# Mutating an antibody Fv against a DUF1496 protein

The target is a DUF1496 domain-containing protein from Methylobacterium: MRLALPLLAALTVAALSRPAGAETIVNERFGCHTQEVTDRLFKLVMAGEEEAFGQLLKVSLASGECRSWKLGEEVRLENRTMTYGCIALKDSQDRCYWTPLSAIEKAN

The starting Fv, with heavy and light chains each numbered sequentially: VH: QVQLVQSGAEVKKPGSSVKVSCKASGYTSSNDYISWVRQAPGQGLEYLGIISPEDGDTNYNEKFKGRVTITADKSTSTAYMELSSLRSEDTAVYYCARAFKVLDLIVYNFDVWGQGTMVTVSS VL: DVVMTQSPLSLPVTLGQPASISCRSSQSLLQGDPDHFFYWFQQRPGQSPRRLIYEASNRFSGVPDRFSGSGSGTDFTLKISRVEAEDVGVYYCMQGHGDLATFGQGTKLEIK

Predicted structure:
């Protein structure tokens, strides 16, 4: 009972430590911890609301709510929707950032 | 509030070049891009390319690569489109239009258009 | 390359009646961004184009609410609920994803 439980727990811990998906940034995008903030930023930029977009992005970058991604950064994908993926730097402990999937997926 | 004002009409011979200017007046920002679109008489709109006046970054429609050169002078808020080796099928109205960019994302919402510049190529 | 195909290319409409214009892309425009990068433009006779619709269904500021857009993926529609004399002109769909903007052929709207 003692030996079986520690061995099973070690295997369970090892399985939980595996990355969910390894990806590379192929398009530069911004992403935010809260999907709704990323979505709002995207809607503002597409509407041509440049001042409102710039203000929300500036505040969100300063607070650490959002970040911008650089080409070639290695990330892990933790979860996704049809158009967003929640990604973080591969080796970090960071909460993931909801980012347009185009950041890690090449357009056809 | 922002206006794009283009240079006047031009008549050119085949084989020559034309350079059209597009001057922005009013508020501009470092994220503003100037795109060029043409329209032959009685025909549709055709995208030529785009420039960032801030850093000179350009992208061209592959169809025109090698004949079109887009430049900008940020000190005068003016973009330029030069088309070389002109042919009669290059006869068109040439428009500039404003777009903007965030990171690698180009937004072609074209919120402001220039008045157009007629370029006539005839022998 | 993405090809944008409009129909009809000529649209005679009785004043006050609705109008509908279709645009089809050769491939899906939803490519990993939460946006189709799909637009409608209007060009009145003798004028520069002006923007109408962004992201398939959203009116730009200053566009009358008789204009509406719909669609997703490859099939998009512009509707005018009640055509007015000032709506005469050519309507273009456009996609602008990545490095290239691609226009449809245009639809000429006329009052018959």
């Amino acid at each position: 009972m003692r030996l079986a439980l520690p061995l099973l727990a070690a295997l369970t811990v090892a399985a939980l430590s595996r990355p969910a998906g390894a990806e590379t940034i192929v398009n530069e995008r911004f992403g935010c911890h809260t999907q709704e903030v990323t979505d709002r930023l995207f809607k503002l930029v597409m509407a041509g609301e440049e001042e409102a977009f710039g203000q929300l992005l500036k505040v969100s970058l300063a607070s650490g709510e959002c970040r911008s991604w650089k080409l070639g950064e290695e990330v892990r994908l933790e979860n996704r929707t049809m158009t967003y993926g929640c990604i973080a730097l591969k080796d970090s402990q960071d909460r993931c950032y909801w980012t347009p999937l185009s950041a890690i997926e090449k357009a056809n | 509030q922002v206006q794009l004002v283009q240079s006047g009409a031009e008549v050119k011979k085949p084989g020559s070049s034309v350079k059209v200017s597009c001057k922005a007046s009013g508020y501009t920002s470092s994220n503003d891009y100037i795109s060029w679109v043409r329209q032959a008489p009685g025909q549709g709109l055709e995208y030529l390319g785009i420039i960032s006046p801030e850093d000179g970054d350009t992208n061209y429609n592959e169809k025109f690569k090698g004949r079109v050169t887009i430049t900008a002078d940020k000190s005068t808020s003016t973009a330029y489109m030069e088309l070389s080796s002109l042919r009669s099928e290059d006869t068109a109205v040439y428009y500039c239009a404003r777009a903007f960019k965030v990171l690698d994302l180009i937004v072609y919402n074209f919120d402001v258009w220039g008045q157009g510049t007629m370029v006539t190529v005839s022998s | 390359d993405v090809v944008m195909t409009q129909s009809p290319l000529s649209l005679p409409v009785t004043l006050g009646q609705p109008a509908s214009i279709s645009c089809r892309s050769s491939q899906s425009l939803l490519q990993g961004d939460p946006d189709h990068f799909f637009y409608w433009f209007q060009q009145r006779p003798g004028q520069s184009p002006r923007r109408l619709i962004y992201e398939a269904s959203n009116r730009f500021s200053g566009v009358p609410d008789r204009f509406s857009g719909s669609g997703s993926g490859t099939d998009f529609t512009l509707k005018i609920s009640r055509v007015e004399a000032e709506d005469v002109g050519v309507y273009y769909c456009m996609q602008g994803h990545g490095d290239l903007a691609t226009f449809g052929q245009g639809t000429k709207l006329e009052i018959k």

Every structure and binding outcome here is predicted by computation rather than measured.

## Light L29I

Problem: Light L29, in CDR-L1, has no stable contact with the target. How would you describe the impact of L29I on predicted binding?

Solution: Positive, most likely, so this candidate replaces the start as the reference for comparison. I29 makes no stable contact either, but heavy D104 gains a salt bridge to target R29, heavy V102 meets target V45, and light D33 meets target T83. Light G32 loses its backbone hydrogen bonds, and heavy V107 leaves target M46. The β-branched isoleucine may act indirectly, by reshaping the loop.

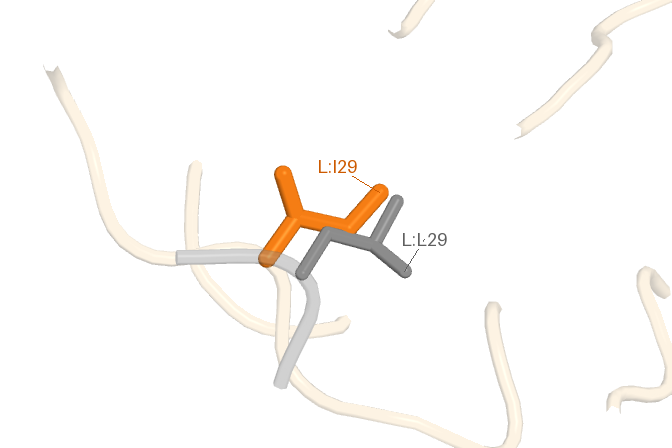
Light L29I, with the old binder laid onto the new pose, shows the old side chain in gray and the new in orange; target residues, blue in close-ups, are too distant to appear. Throughout, dashed lines are the polar contacts of just the one model drawn; the text goes by what most predictions agree on, which may be fewer bonds.

## Heavy N109T

Problem: Heavy N109, in CDR-H3, grazes target G48. Is the N109T candidate expected to keep, gain or lose binding?

Solution: Likely to keep it. T109 only brushes target V45, M46 and G48, so neither small polar residue seems to contribute much. The reference retains N109.

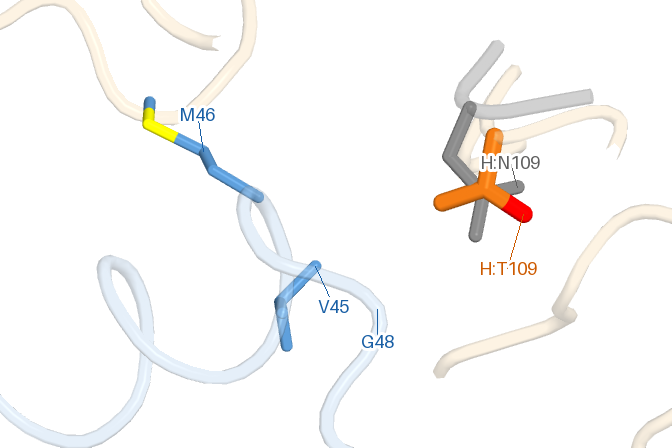
Heavy N109T is shown with target V45, M46 and G48.

## Light D35F

Problem: Light D35, in CDR-L1, forms a salt bridge with target R29 and rests against target S102, hydrogen-bonding to it. What happens to predicted affinity when D35F is introduced?

Solution: Predicted affinity falls, and D35 stays. F35 lies against target F42 and M46. Nearby, light Q31 and G32 gain contacts while light L30 and D33 leave target T83, and heavy D104 loses its bridge to target R29. The hydrophobic packing apparently cannot replace the polar pairing.

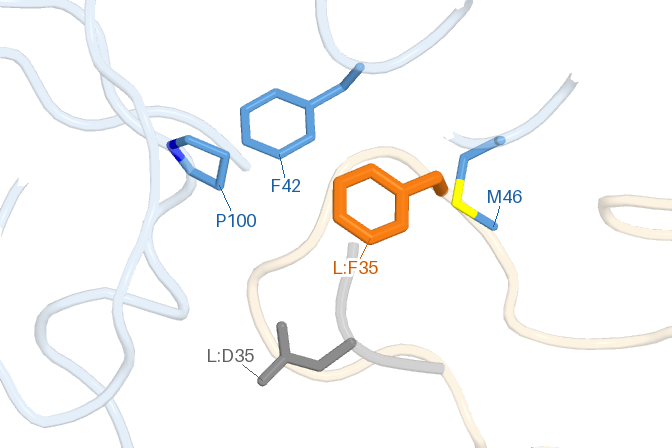
Light D35F is shown with target F42, M46 and P100, the old binder laid onto the new pose.

## Heavy L103H

Problem: Heavy L103, in CDR-H3, nestles among target E28, R29, F30 and S68. How would you describe the effect of L103H on modelled binding?

Solution: Strongly negative, most likely, so the reference keeps L103. H103 has the same neighbors and even hydrogen-bonds to target S68, so the contacts alone do not explain the drop. Burying a polar ring beside target F30 may cost more than that bond repays.

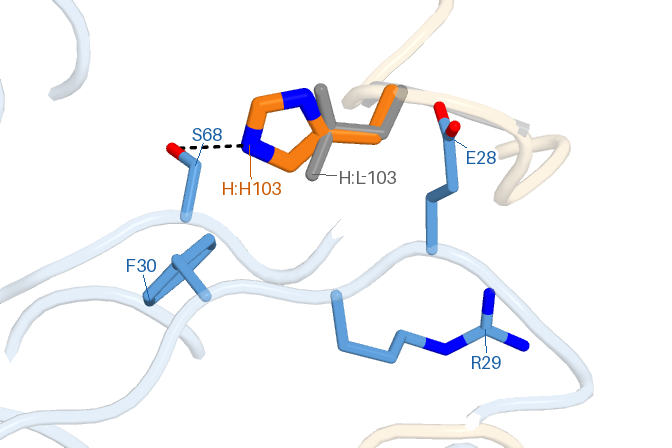
Heavy L103H is shown with target E28, R29, F30 and S68.

## Heavy D104P and light D35P

Problem: Heavy D104, in CDR-H3, bridges to target R29 and hydrogen-bonds to the backbone of target E28, lying against that residue despite their like charges. Light D35 engages target R29 and S102. Is a candidate with proline at both positions expected to keep, gain or lose binding?

Solution: Likely to lose a great deal, and neither mutation is kept. No reliable pose emerges, so new contacts cannot be assigned. Removing both acidic partners of target R29 while constraining both loops is a plausible cause, but the mutations' shares cannot be separated.

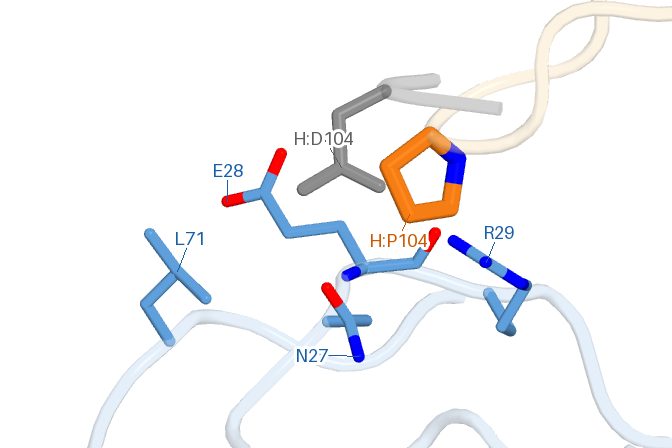
Heavy D104P is shown with target N27, E28, R29 and L71, the candidate laid onto the earlier design's pose.

## Light P34L and F60L

Problem: Light P34, in CDR-L1, sits against target F42, Y84 and P100, while light F60, in CDR-L2, touches target A47. What happens to predicted affinity with P34L and F60L together?

Solution: Predicted affinity falls sharply, and the reference stands. L34 keeps target F42 and Y84 but trades P100 for M46 and T83. L60 has no stable contact, and light L30 and D33 leave target T83. Losing proline's rigidity, phenylalanine's reach or both could be responsible.

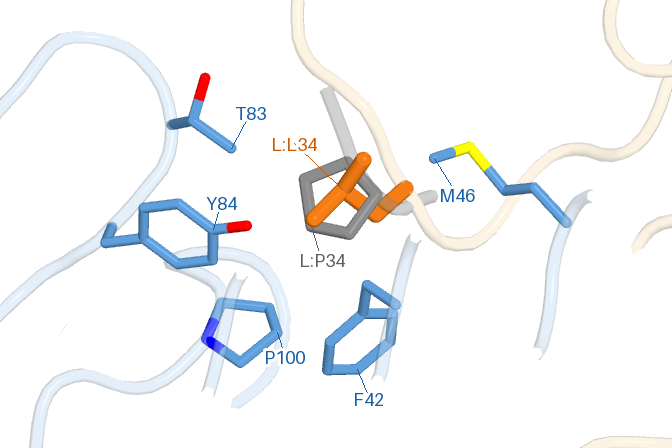
Light P34L is shown with target F42, M46, T83, Y84 and P100.

## Heavy Y33L and T58A

Problem: Neither heavy Y33, in CDR-H1, nor heavy T58, in CDR-H2, consistently touches the target. How would you describe the joint impact of Y33L and T58A on predicted binding?

Solution: Positive, most likely, and both enter the reference. The smaller residues also lack stable contacts, while light F37 replaces heavy V102 against target V45. That exchange does not clearly explain the gain, and neither mutation can be credited alone.

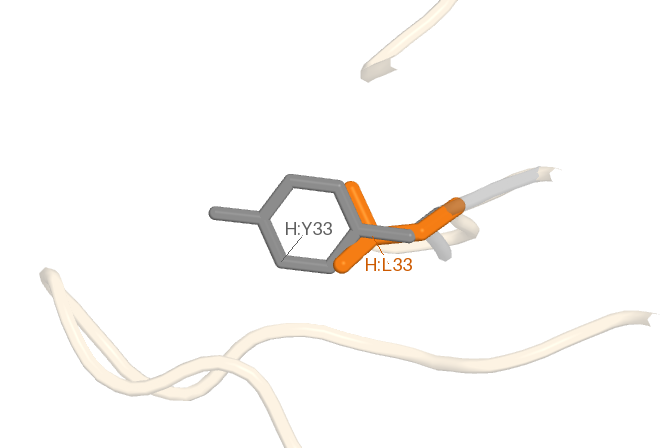
Heavy Y33L is shown with no target residue near enough to draw.

## Light F37Q

Problem: Light F37, in CDR-L1, leans on V45 and M46 in a target helix. Would you expect the F37Q candidate to keep, gain or lose binding?

Solution: It is predicted to gain binding and becomes the reference. Q37 holds only target M46, while heavy F100 and V102 close onto target V45, and F100 exchanges target G48 for F53. Heavy D32 no longer sits near the like-charged target E50, though light Y39 loses a hydrogen bond to the backbone of target M46. The slimmer glutamine may let CDR-H3 settle onto the hydrophobic surface.

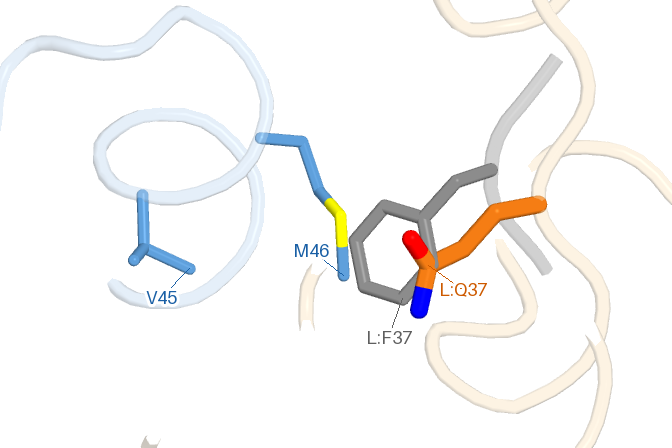
Light F37Q is shown with target V45 and M46.

## Light H97I

Problem: Light H97, in CDR-L3, hydrogen-bonds to the backbone of target A107. What happens to computed affinity when H97I is introduced?

Solution: Computed affinity holds steady. The isoleucine side chain cannot form that bond and only skims target N108, suggesting that this contact near the target's end matters little. The reference keeps H97.

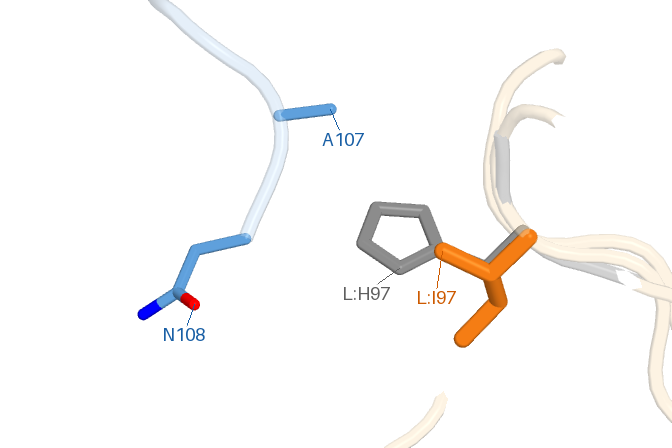
Light H97I is shown with target A107 and N108.

## Light L30M

Problem: Light L30, in CDR-L1, rests on target loop residues M82 and T83. How would you describe the impact of L30M on predicted binding?

Solution: Negligible, most likely. M30 covers the same residues, so either hydrophobic side chain appears to serve. The mutation is not carried forward.

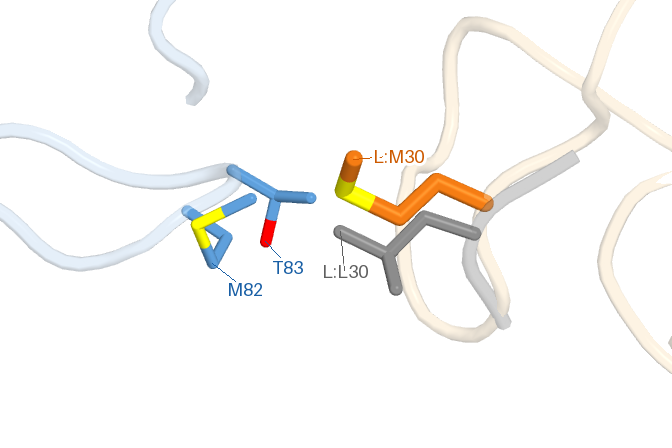
Light L30M is shown with target M82 and T83.

## Light Y39R

Problem: Light Y39, in CDR-L1, now scarcely reaches target M46. Is the Y39R candidate expected to keep, gain or lose binding?

Solution: Likely to keep it, leaving the reference unchanged. R39 hydrogen-bonds to the backbone of target M46. However, light E55 leaves that methionine, heavy V102 leaves target V45, and heavy D32 again approaches target E50. The gain and the costs may cancel.

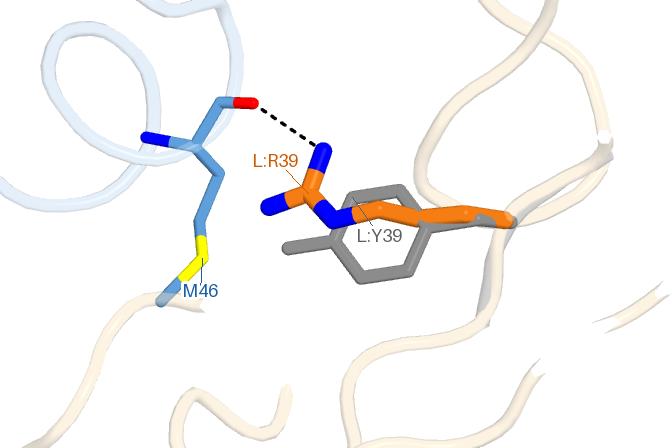
Light Y39R is shown with target M46.

## Light G32H and Q37H

Problem: In CDR-L1, light G32 grazes target T83 and Y84, and light Q37 lies against target M46. What happens to predicted affinity when G32H and Q37H are combined?

Solution: Predicted affinity falls, so neither is kept. The H32 backbone hydrogen-bonds to target T83 and light H97 meets target N108, but H37 hardly reaches target M46. Packing is lost from heavy F100 to target F53, heavy V107 to target M46, and light D35 to target S102, while heavy D32 nears target E50. Together the histidines seem to loosen the central contacts.

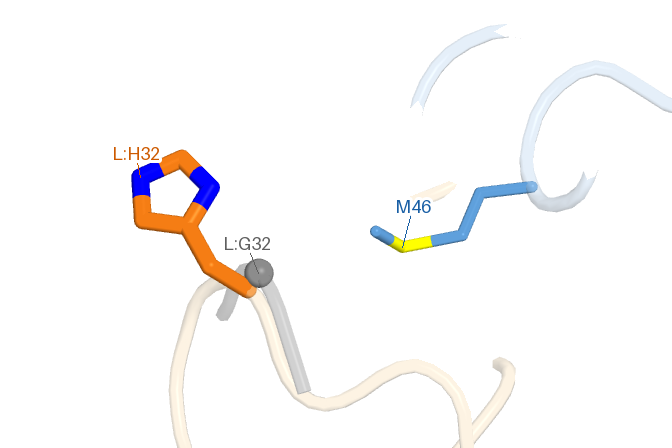
Light G32H is shown with target M46.

## Light D35L

Problem: Light D35 still pairs with target R29 and S102. How would you describe the effect of D35L on modelled binding?

Solution: Strongly negative, most likely, and D35 remains. L35 touches target S102 without the salt bridge or hydrogen bond. Light L30 also leaves target M82 and T83, and heavy V107 leaves target V45. Because leucine roughly resembles aspartate in shape, the carboxylate is probably what matters, consistent with the phenylalanine and proline candidates.

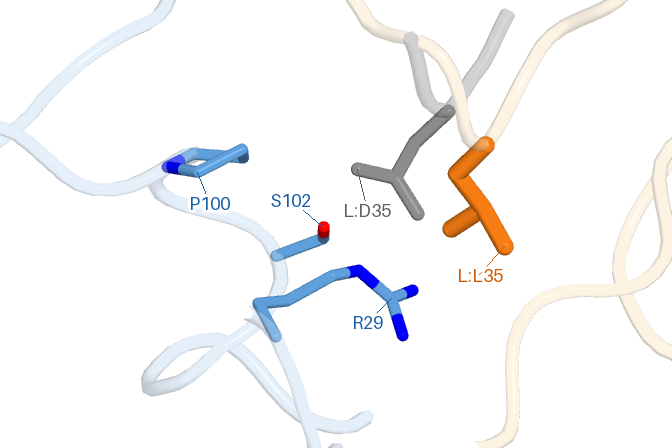
Light D35L is shown with target R29, P100 and S102.

## Light G32Y and Y54W

Problem: Light G32 brushes target T83 and Y84, and light Y54, in the framework, covers target M46 and A47. Is a candidate carrying G32Y and Y54W expected to keep, gain or lose binding?

Solution: Likely to keep it, and neither is adopted. Both new rings reach target K43, and W54 retains target M46 and A47. Heavy N109 hydrogen-bonds to the backbone of target V45, but light Q37 leaves target M46. Extra contact with a flexible lysine may be worth little.

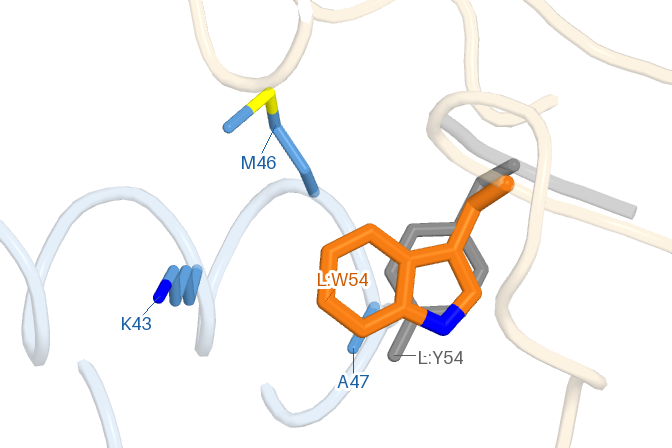
Light Y54W is shown with target K43, M46 and A47.

## The resulting design and the target's preferences

The best design overall carries light L29I and F37Q with heavy Y33L and T58A, and is predicted to bind far better than the start: VH: QVQLVQSGAEVKKPGSSVKVSCKASGYTSSNDLISWVRQAPGQGLEYLGIISPEDGDANYNEKFKGRVTITADKSTSTAYMELSSLRSEDTAVYYCARAFKVLDLIVYNFDVWGQGTMVTVSS VL: DVVMTQSPLSLPVTLGQPASISCRSSQSILQGDPDHQFYWFQQRPGQSPRRLIYEASNRFSGVPDRFSGSGSGTDFTLKISRVEAEDVGVYYCMQGHGDLATFGQGTKLEIK

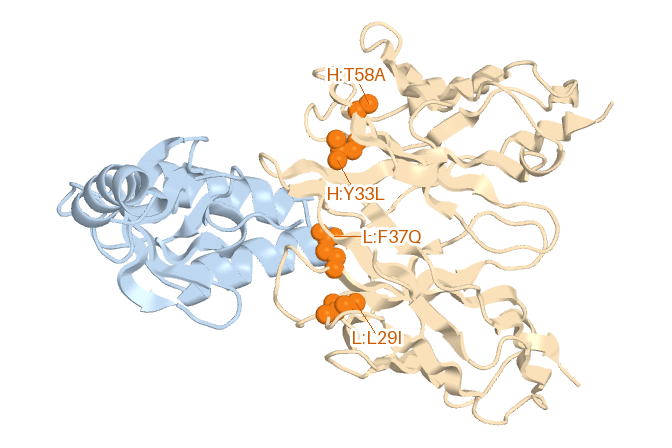
The whole final complex shows the target in pale blue and the binder in pale orange, with side chains that differ from the start as orange spheres.

The predictions favor a hydrophobic CDR-H3, with heavy F100, V102, L103, L105 and V107 covering target F30, F42, V45, M46 and F53. They also favor aspartate at light 35, facing target R29 and S102. Heavy D104, which bonds to the backbone of target E28, and light P34 and F60 look worth retaining, although each is changed only in a pair.

Beside the target helix, glutamine is preferred to phenylalanine at light 37. Away from direct contact, isoleucine at light 29 and the smaller pair at heavy 33 and 58 are favored. Light 30, 39 and 97 and heavy 109 tolerate the mutations tried, as do light 32 and 54 when given larger aromatics together.

The predictions argue against hydrophobic replacements for light D35, histidine at heavy 103, paired histidines at light 32 and 37, and paired prolines in place of the acids near target R29.